# Mutating a nanobody against a Burkholderiaceae tail assembly chaperone

The target is a tail assembly chaperone from Burkholderiaceae, or possibly one domain of it.

Target sequence: MNSTVTIGGRTLPVPPASLKSIKRWLKAQQEYLDGSAEYLGELSEFIGATLTRERGGTPDLDRDWLDDVLDVTTIPVVLRAINTAGRIESGEGDQAQSTSTGTSSTPT

Starting nanobody, numbered sequentially along the chain: QVQLQESGGGLVQPGGSLRLSCAASGTDDSLNFMGWYRQAPGKERELVASIDFDGETKYAESVEGRFTISRDNVKNTLYLQMNSLKPEDTAMYYCRDQMLASWGQGTQVTVSS

All structures and outcomes here come from computer models, and none has been checked by experiment.

1. Q: In the starting binder, Asn32 has no steady partner, Phe53 rests on target Leu19, and Gln98 lies against target Leu26 with a backbone hydrogen bond to Gln29. How does N32E/F53V/Q98Y fare? A: It comes out behind in the prediction, so the starting sequence remains the working design. The candidate cannot be placed reliably on the target, which leaves no contacts to show which mutation is responsible.

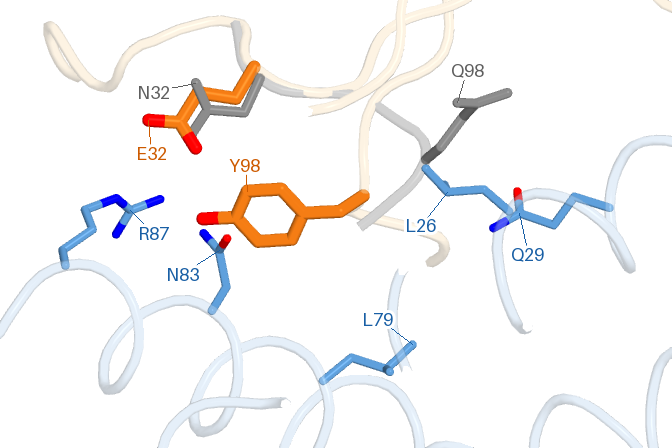
Q98Y and N32E are shown with target Leu26, Gln29, Asn83 and Arg87, with old side chains in gray, new ones in orange and target residues in blue. These views use one predicted model apiece and draw its polar contacts as dashes; only those that persist from model to model count as bonds in the text.

2. Q: Binder Asp29 forms a salt bridge with target Arg87, and binder Phe53 meets target Leu19. The binder's Arg96 pairs with target Asp34 and hydrogen-bonds to Tyr39. What follows from D29N/F53Y/R96M? A: The prediction puts this candidate behind, with no clear binding arrangement. Losing both salt bridges at once may be costly, though that does not make either one essential.

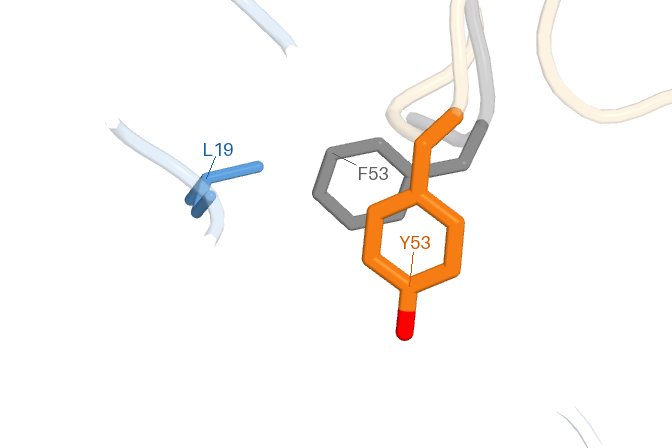
F53Y is shown beside target Leu19.

3. Q: R96W/Q98S/L100H rewrites the binder's CDR3 loop, where Arg96 holds target Asp34 and Tyr39, Gln98 meets target Leu26 and Gln29, and Leu100 lies against target Arg80 and Asn83. Does it help? A: No, it comes out behind, and its modelled position is uncertain. Changing the size and polarity of several contact residues together probably disturbs the loop's fit.

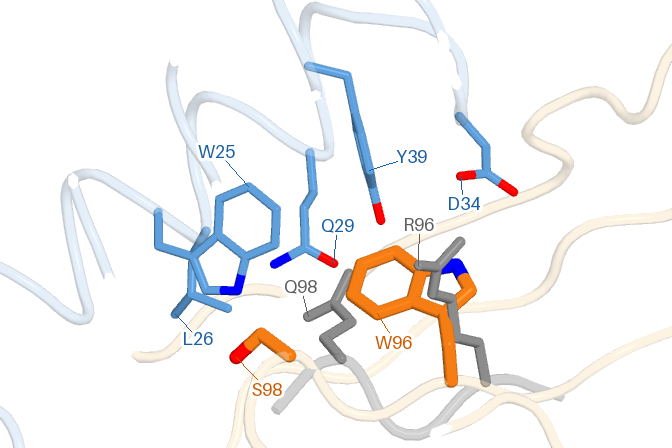
R96W and Q98S are shown with target Trp25, Leu26, Gln29, Asp34 and Tyr39.

4. Q: In the binder's CDR2, Phe53 contacts target Leu19, while Thr57 makes no lasting contact. What does F53V/T57L do? A: It comes out about level in the prediction and is not kept. The binder shifts, leaving Val53 grazing target Ile22 and Leu57 without a partner, while its Asp28 settles against target Arg87. The large ring at position 53 appears dispensable.

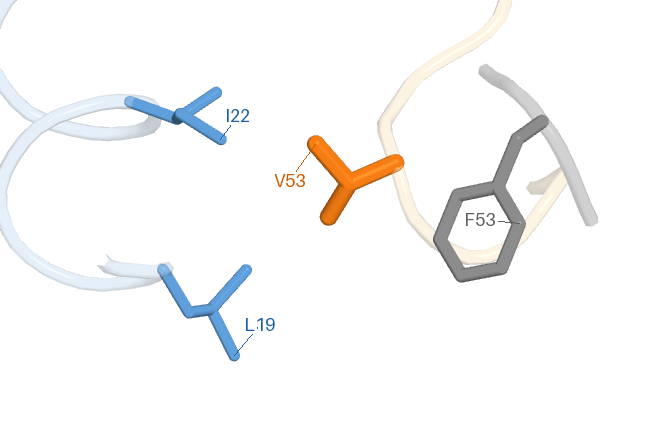
F53V is shown with target Leu19 and Ile22.

5. Q: N32E/F53V again removes the ring that meets target Leu19, and it adds a charge at binder Asn32, which has no regular target contact. Where does this pair land? A: It lands behind in the prediction, without a dependable placement. Comparison with candidate 4 suggests that Glu32 is unhelpful in this particular background, or that Leu57 offsets a cost of Val53. The contacts do not settle the matter.

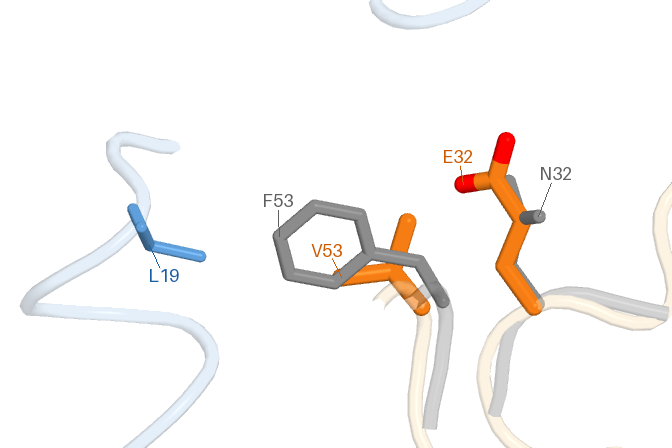
F53V and N32E are shown with target Leu19.

6. Q: T57L/Q98F changes binder Thr57, which lacks a steady partner, and Gln98, which contacts target Leu26 and Gln29. What is the effect of making both hydrophobic? A: The candidate comes out behind, and the model finds no convincing complex. Since Leu57 is tolerated in candidate 4, Phe98 is the likelier cause, perhaps because a wholly nonpolar side chain suits this partly polar patch poorly.

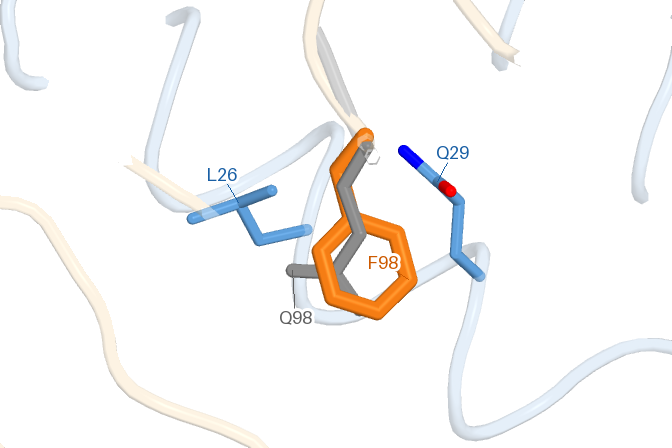
Q98F is shown with target Leu26 and Gln29.

7. Q: D29N/F33Y/F53V alters the binder's Asp29, paired with target Arg87, its Phe33, seated on target Ile22 and Leu26, and its Phe53, next to target Leu19. How does it compare with the starting design? A: It comes out ahead in the prediction and becomes the working design. In a shifted pose, Tyr33 keeps the contacts with Ile22 and Leu26, Val53 meets target Ile88, and Asn29 only brushes target Asn83. Keeping a ring at 33 while shrinking 53 may let the binder sit better despite the lost salt bridge, but no single mutation can take the credit.

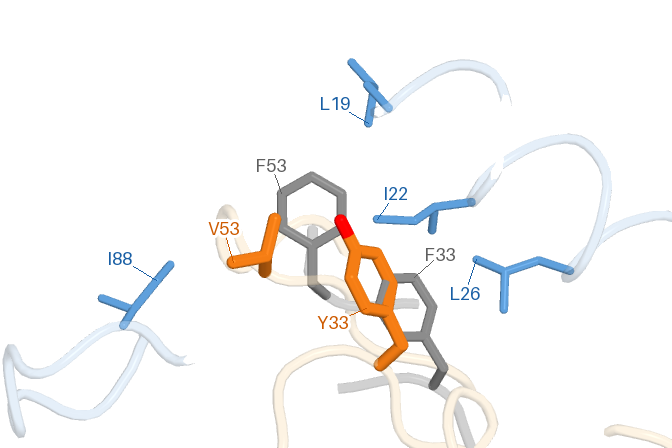
F33Y and F53V are shown with target Leu19, Ile22, Leu26 and Ile88.

8. Q: Binder Gln98 now lies on target Leu26 and makes backbone hydrogen bonds to Trp25 and Gln29, while binder Thr57 still has no steady contact. What happens with T57L/Q98Y? A: The prediction places it far ahead, and both mutations are carried forward. Tyr98 keeps the earlier contacts, spreads its ring over target Gln29 and Gln30, and hydrogen-bonds to Gln30. As the binder resettles, its Ser50 also bonds to Gln30 and its Val53 reaches target Lys23. Leu57 finds no partner, so tyrosine's broad ring and polar tip are the likelier source of the gain, although this candidate does not separate the two mutations.

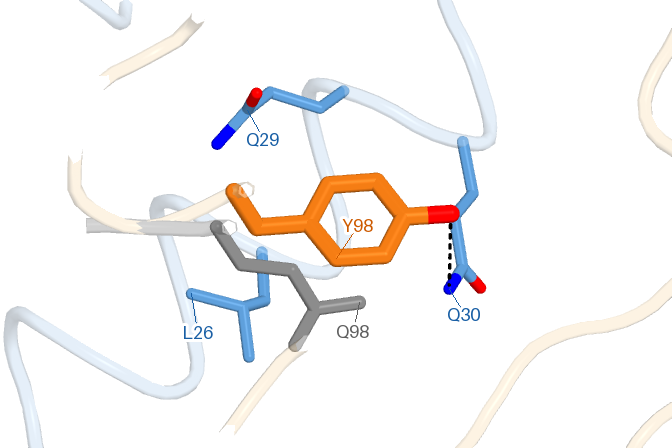
Q98Y is shown with target Leu26, Gln29 and Gln30.

9. Q: Binder Lys58 just grazes target Gln30, and binder Met99 nestles against target Ile22 and Asn83. Does K58N/M99F improve on the working design? A: No, it falls far behind in the prediction. Asn58 has no steady contact, while Phe99 adds target Phe46 and Ile82 and a backbone hydrogen bond to Trp25. The binder shifts and gains a backbone bond between its Asp28 and target Arg87, but its Glu44 leaves target Leu33, and its Leu47 and Ser50 both lose target Gln30. The rigid ring may win local packing at the expense of the wider interface.

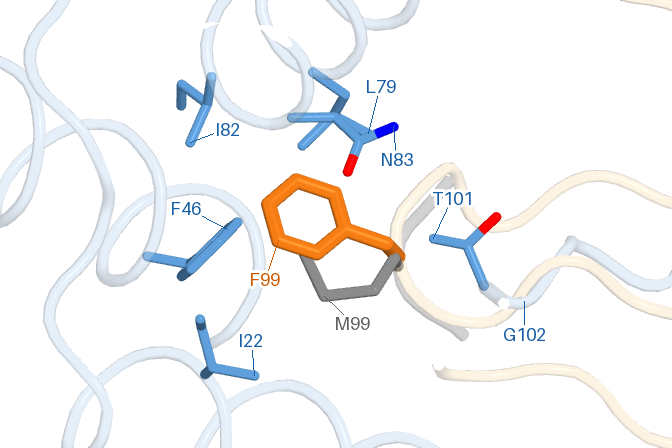
M99F is shown with target Ile22, Phe46, Leu79, Ile82 and Asn83.

10. Q: Binder Ser50 and Tyr98 both hydrogen-bond to target Gln30, and the tyrosine also covers target Leu26, Gln29 and Gln30. How does S50H/Y98H do? A: It comes out behind in the prediction. The pose moves, and His50 still bonds to Gln30. His98 retains the backbone bonds and the packing against Leu26 and Gln29 but loses Gln30, which suggests that the shorter ring lacks tyrosine's useful reach.

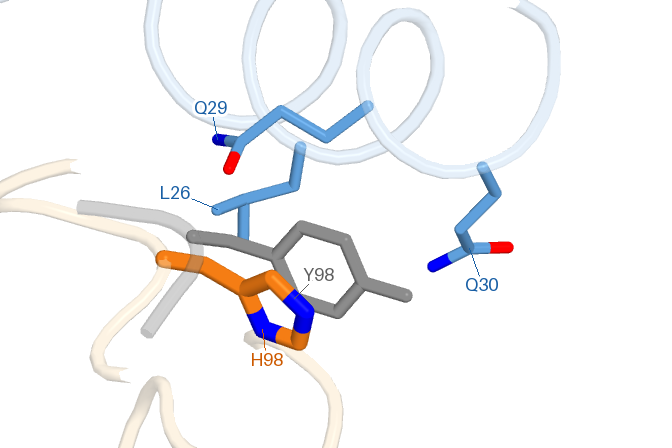
Y98H is shown with target Leu26, Gln29 and Gln30.

11. Q: Binder Ser30 lightly touches target Asn83 and Arg87, and binder Ala101 skims target Trp25, Gln29, Tyr39 and Leu79. The binder's Tyr98 engages target Trp25, Leu26, Gln29 and Gln30. What comes of S30Y/Y98L/A101T? A: This candidate comes out far behind, with no trustworthy modelled pose. Leucine offers neither tyrosine's flat face nor its hydroxyl, and the larger residues at 30 and 101 may add crowding.

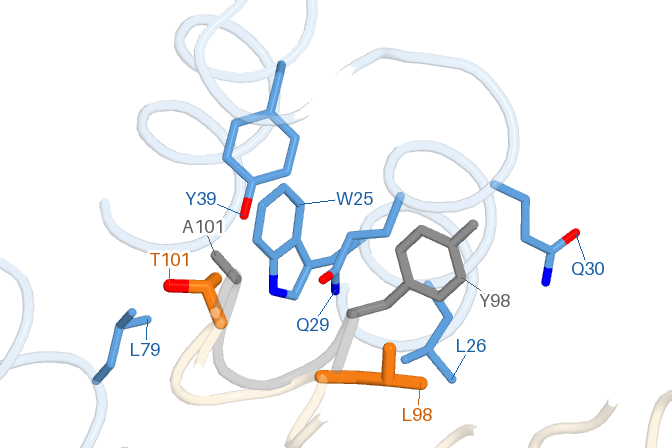
Y98L and A101T are shown with target Trp25, Leu26, Gln29, Gln30, Tyr39 and Leu79.

12. Q: Binder Thr27 makes glancing contact with target Arg87, and binder Leu100 leans on target Arg80 and Asn83. What is the result of T27L/L100I? A: The prediction leaves it behind the working design. The binder shifts and Leu27 has no lasting contact, while Ile100 keeps the same partners. Isoleucine's branch near the backbone might fit less comfortably, but the contacts give no clear explanation.

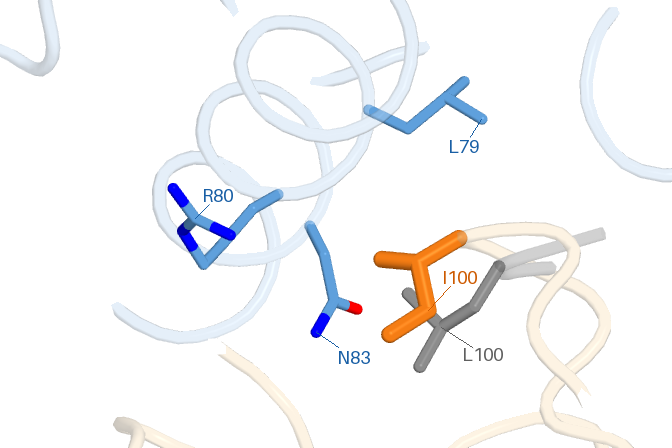
L100I is shown with target Leu79, Arg80 and Asn83.

13. Q: Binder Arg96 forms a salt bridge with target Asp34 and hydrogen bonds with Gln29 and Tyr39, whereas binder Asn32 has no steady partner. How does N32E/R96H fare? A: It comes out ahead in the prediction and is the new working design. His96 keeps only the bond to Gln29, and Glu32 makes no regular contact, but the pose changes and binder Asp28 gains a salt bridge with target Arg87. The shorter residue at 96 may permit a better overall seating, though the two mutations are not tested apart. Glu32, present in the unsuccessful candidates 1 and 5, is evidently acceptable in this setting.

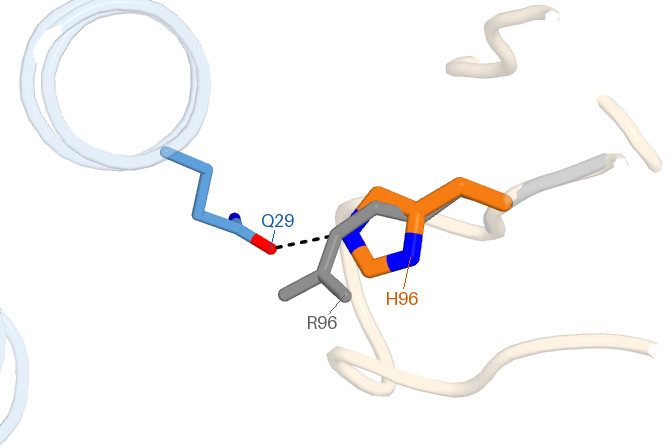
R96H is shown beside target Gln29.

14. Q: Binder Tyr33 covers target Ile22 and Leu26, and binder Leu100 sits against target Arg80 and Asn83. What does Y33N/L100Y bring? A: It ends up far behind in the prediction, and its position on the target is unresolved. A small polar asparagine probably covers the hydrophobic pair poorly, and tyrosine may be too bulky at 100. Either could account for the result.

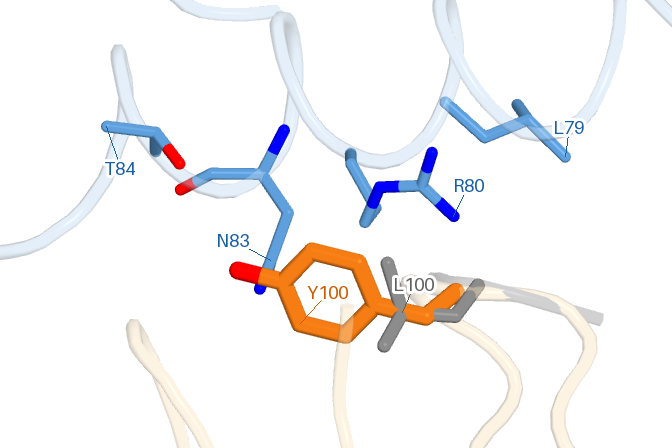
L100Y is shown with target Leu79, Arg80, Asn83 and Thr84.

15. Q: Y33R/D54N replaces the binder's ring over target Ile22 and Leu26, along with its Asp54, which now forms a salt bridge with target Lys23. Is that an improvement? A: No, the candidate comes out far behind, with no reliable model of the complex. The likely trouble is that it puts a positive charge on a hydrophobic patch beside Lys23 while removing that lysine's negative partner.

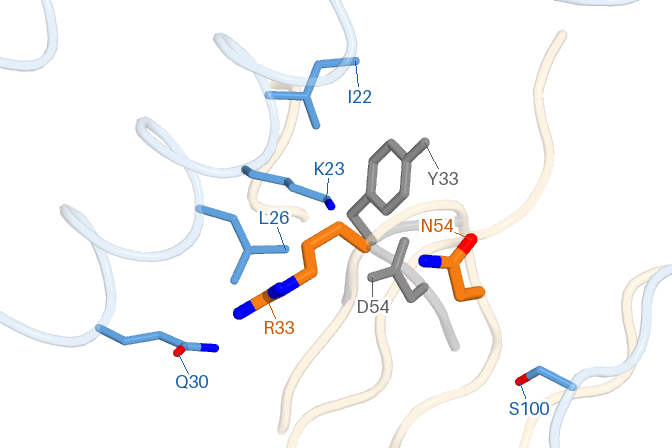
Y33R and D54N are shown with target Ile22, Lys23, Leu26 and Gln30.

16. Q: In the binder, Tyr33 contacts target Ile22 and Leu26, Val53 fits against target Leu19, Ile22 and Lys23, and Gly55 has no consistent contact. Where does Y33K/V53P/G55F stand? A: The prediction has it far behind and offers no settled pose. Lysine again brings charge to the hydrophobic patch, while adding proline and removing glycine could each distort CDR2.

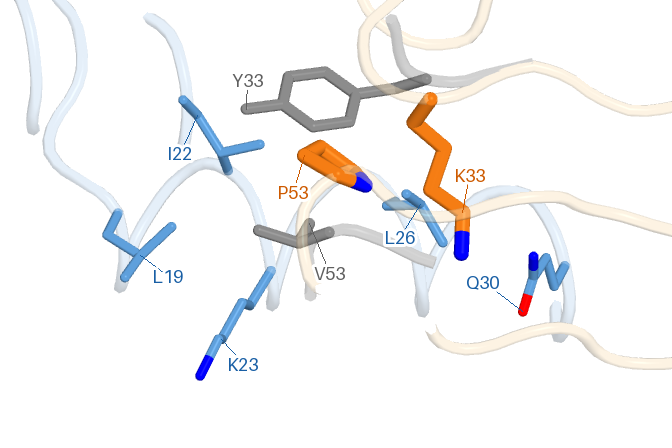
V53P and Y33K are shown with target Leu19, Ile22, Lys23, Leu26 and Gln30.

17. Q: Binder Asp28 pairs with target Arg87, and binder Met99 tucks among target Ile22, Phe46 and Asn83. What is the effect of D28Q/M99W? A: It comes out far behind, and the model cannot place it with confidence. Glutamine cannot keep the salt bridge, and tryptophan may overfill the space that a flexible methionine occupies. That reading agrees with the Phe99 candidate, although both carry a second mutation.

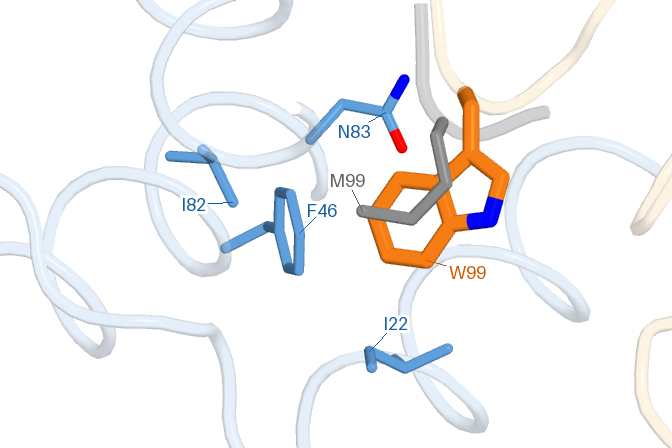
M99W is shown with target Ile22, Phe46, Ile82 and Asn83.

18. Q: V53F/Y98L restores the original ring where binder Val53 meets target Leu19, Ile22 and Lys23, and replaces binder Tyr98, which contacts target Trp25, Leu26, Gln29 and Gln30. How does it do? A: It trails far behind in the prediction, with no well-defined placement. As in candidate 11, Leu98 probably gives up tyrosine's hold on Gln30, and phenylalanine may be too large for the spot that valine now fills.

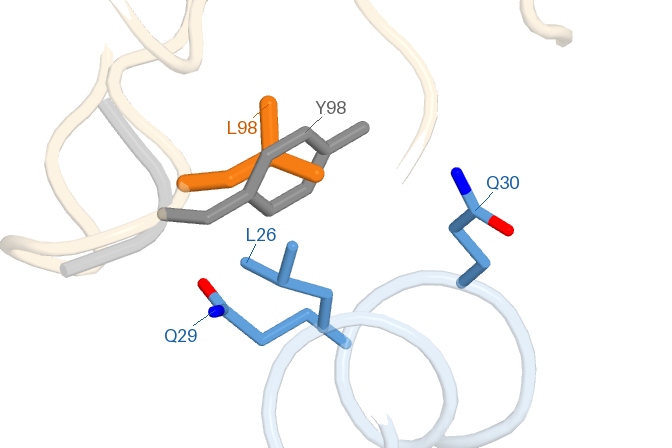
Y98L is shown with target Leu26, Gln29 and Gln30.

The best design overall is candidate 13, which carries D29N/N32E/F33Y/F53V/T57L/R96H/Q98Y. It comes out far ahead of the starting nanobody in the prediction, and its interface is modelled with confidence.

Final sequence: QVQLQESGGGLVQPGGSLRLSCAASGTDNSLEYMGWYRQAPGKERELVASIDVDGELKYAESVEGRFTISRDNVKNTLYLQMNSLKPEDTAMYYCHDYMLASWGQGTQVTVSS

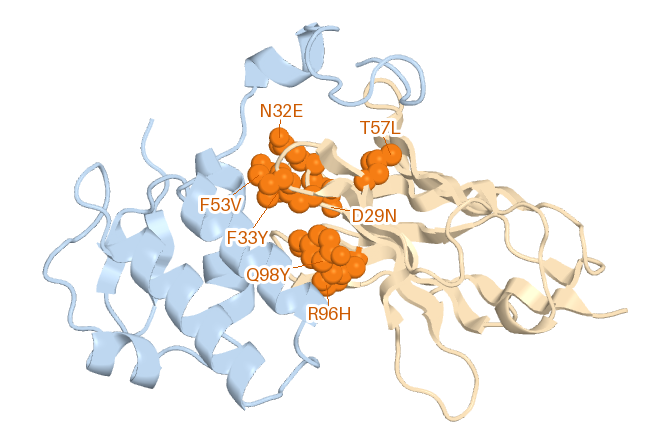
The final complex is shown with the target in pale blue, the binder in pale orange and the side chains that differ from the start as orange spheres.

The predictions favor a binder that covers the target's helical face from Leu19 to Gln30. The clearest preference is for tyrosine at binder position 98, where it lies across target Leu26, Gln29 and Gln30, hydrogen-bonds to Gln30, and makes backbone bonds to Trp25 and Gln29. Alongside it, they favor an aromatic ring at 33 over target Ile22 and Leu26, and a compact hydrophobic residue such as valine at 53. A flexible methionine at 99 suits target Ile22, Phe46 and Asn83, and leucine at 100 suits target Arg80 and Asn83.

Around that core, the favored design sets its acidic Asp28 and Asp54 opposite target Arg87 and Lys23. Its Leu47 and Ser50 hold target Gln30, while its His96 and Trp103 hydrogen-bond to target Gln29 and Asp34, respectively. The starting salt bridges from binder positions 29 and 96 are not required.

The predictions disfavor candidates with a positively charged or small polar residue at 33, leucine or histidine in place of Tyr98, a large ring at 99, or a replacement for Leu100. These preferences are inferred from combined mutations, so each depends on its setting, and extra contacts at one residue may not help if the binder loses its hold elsewhere.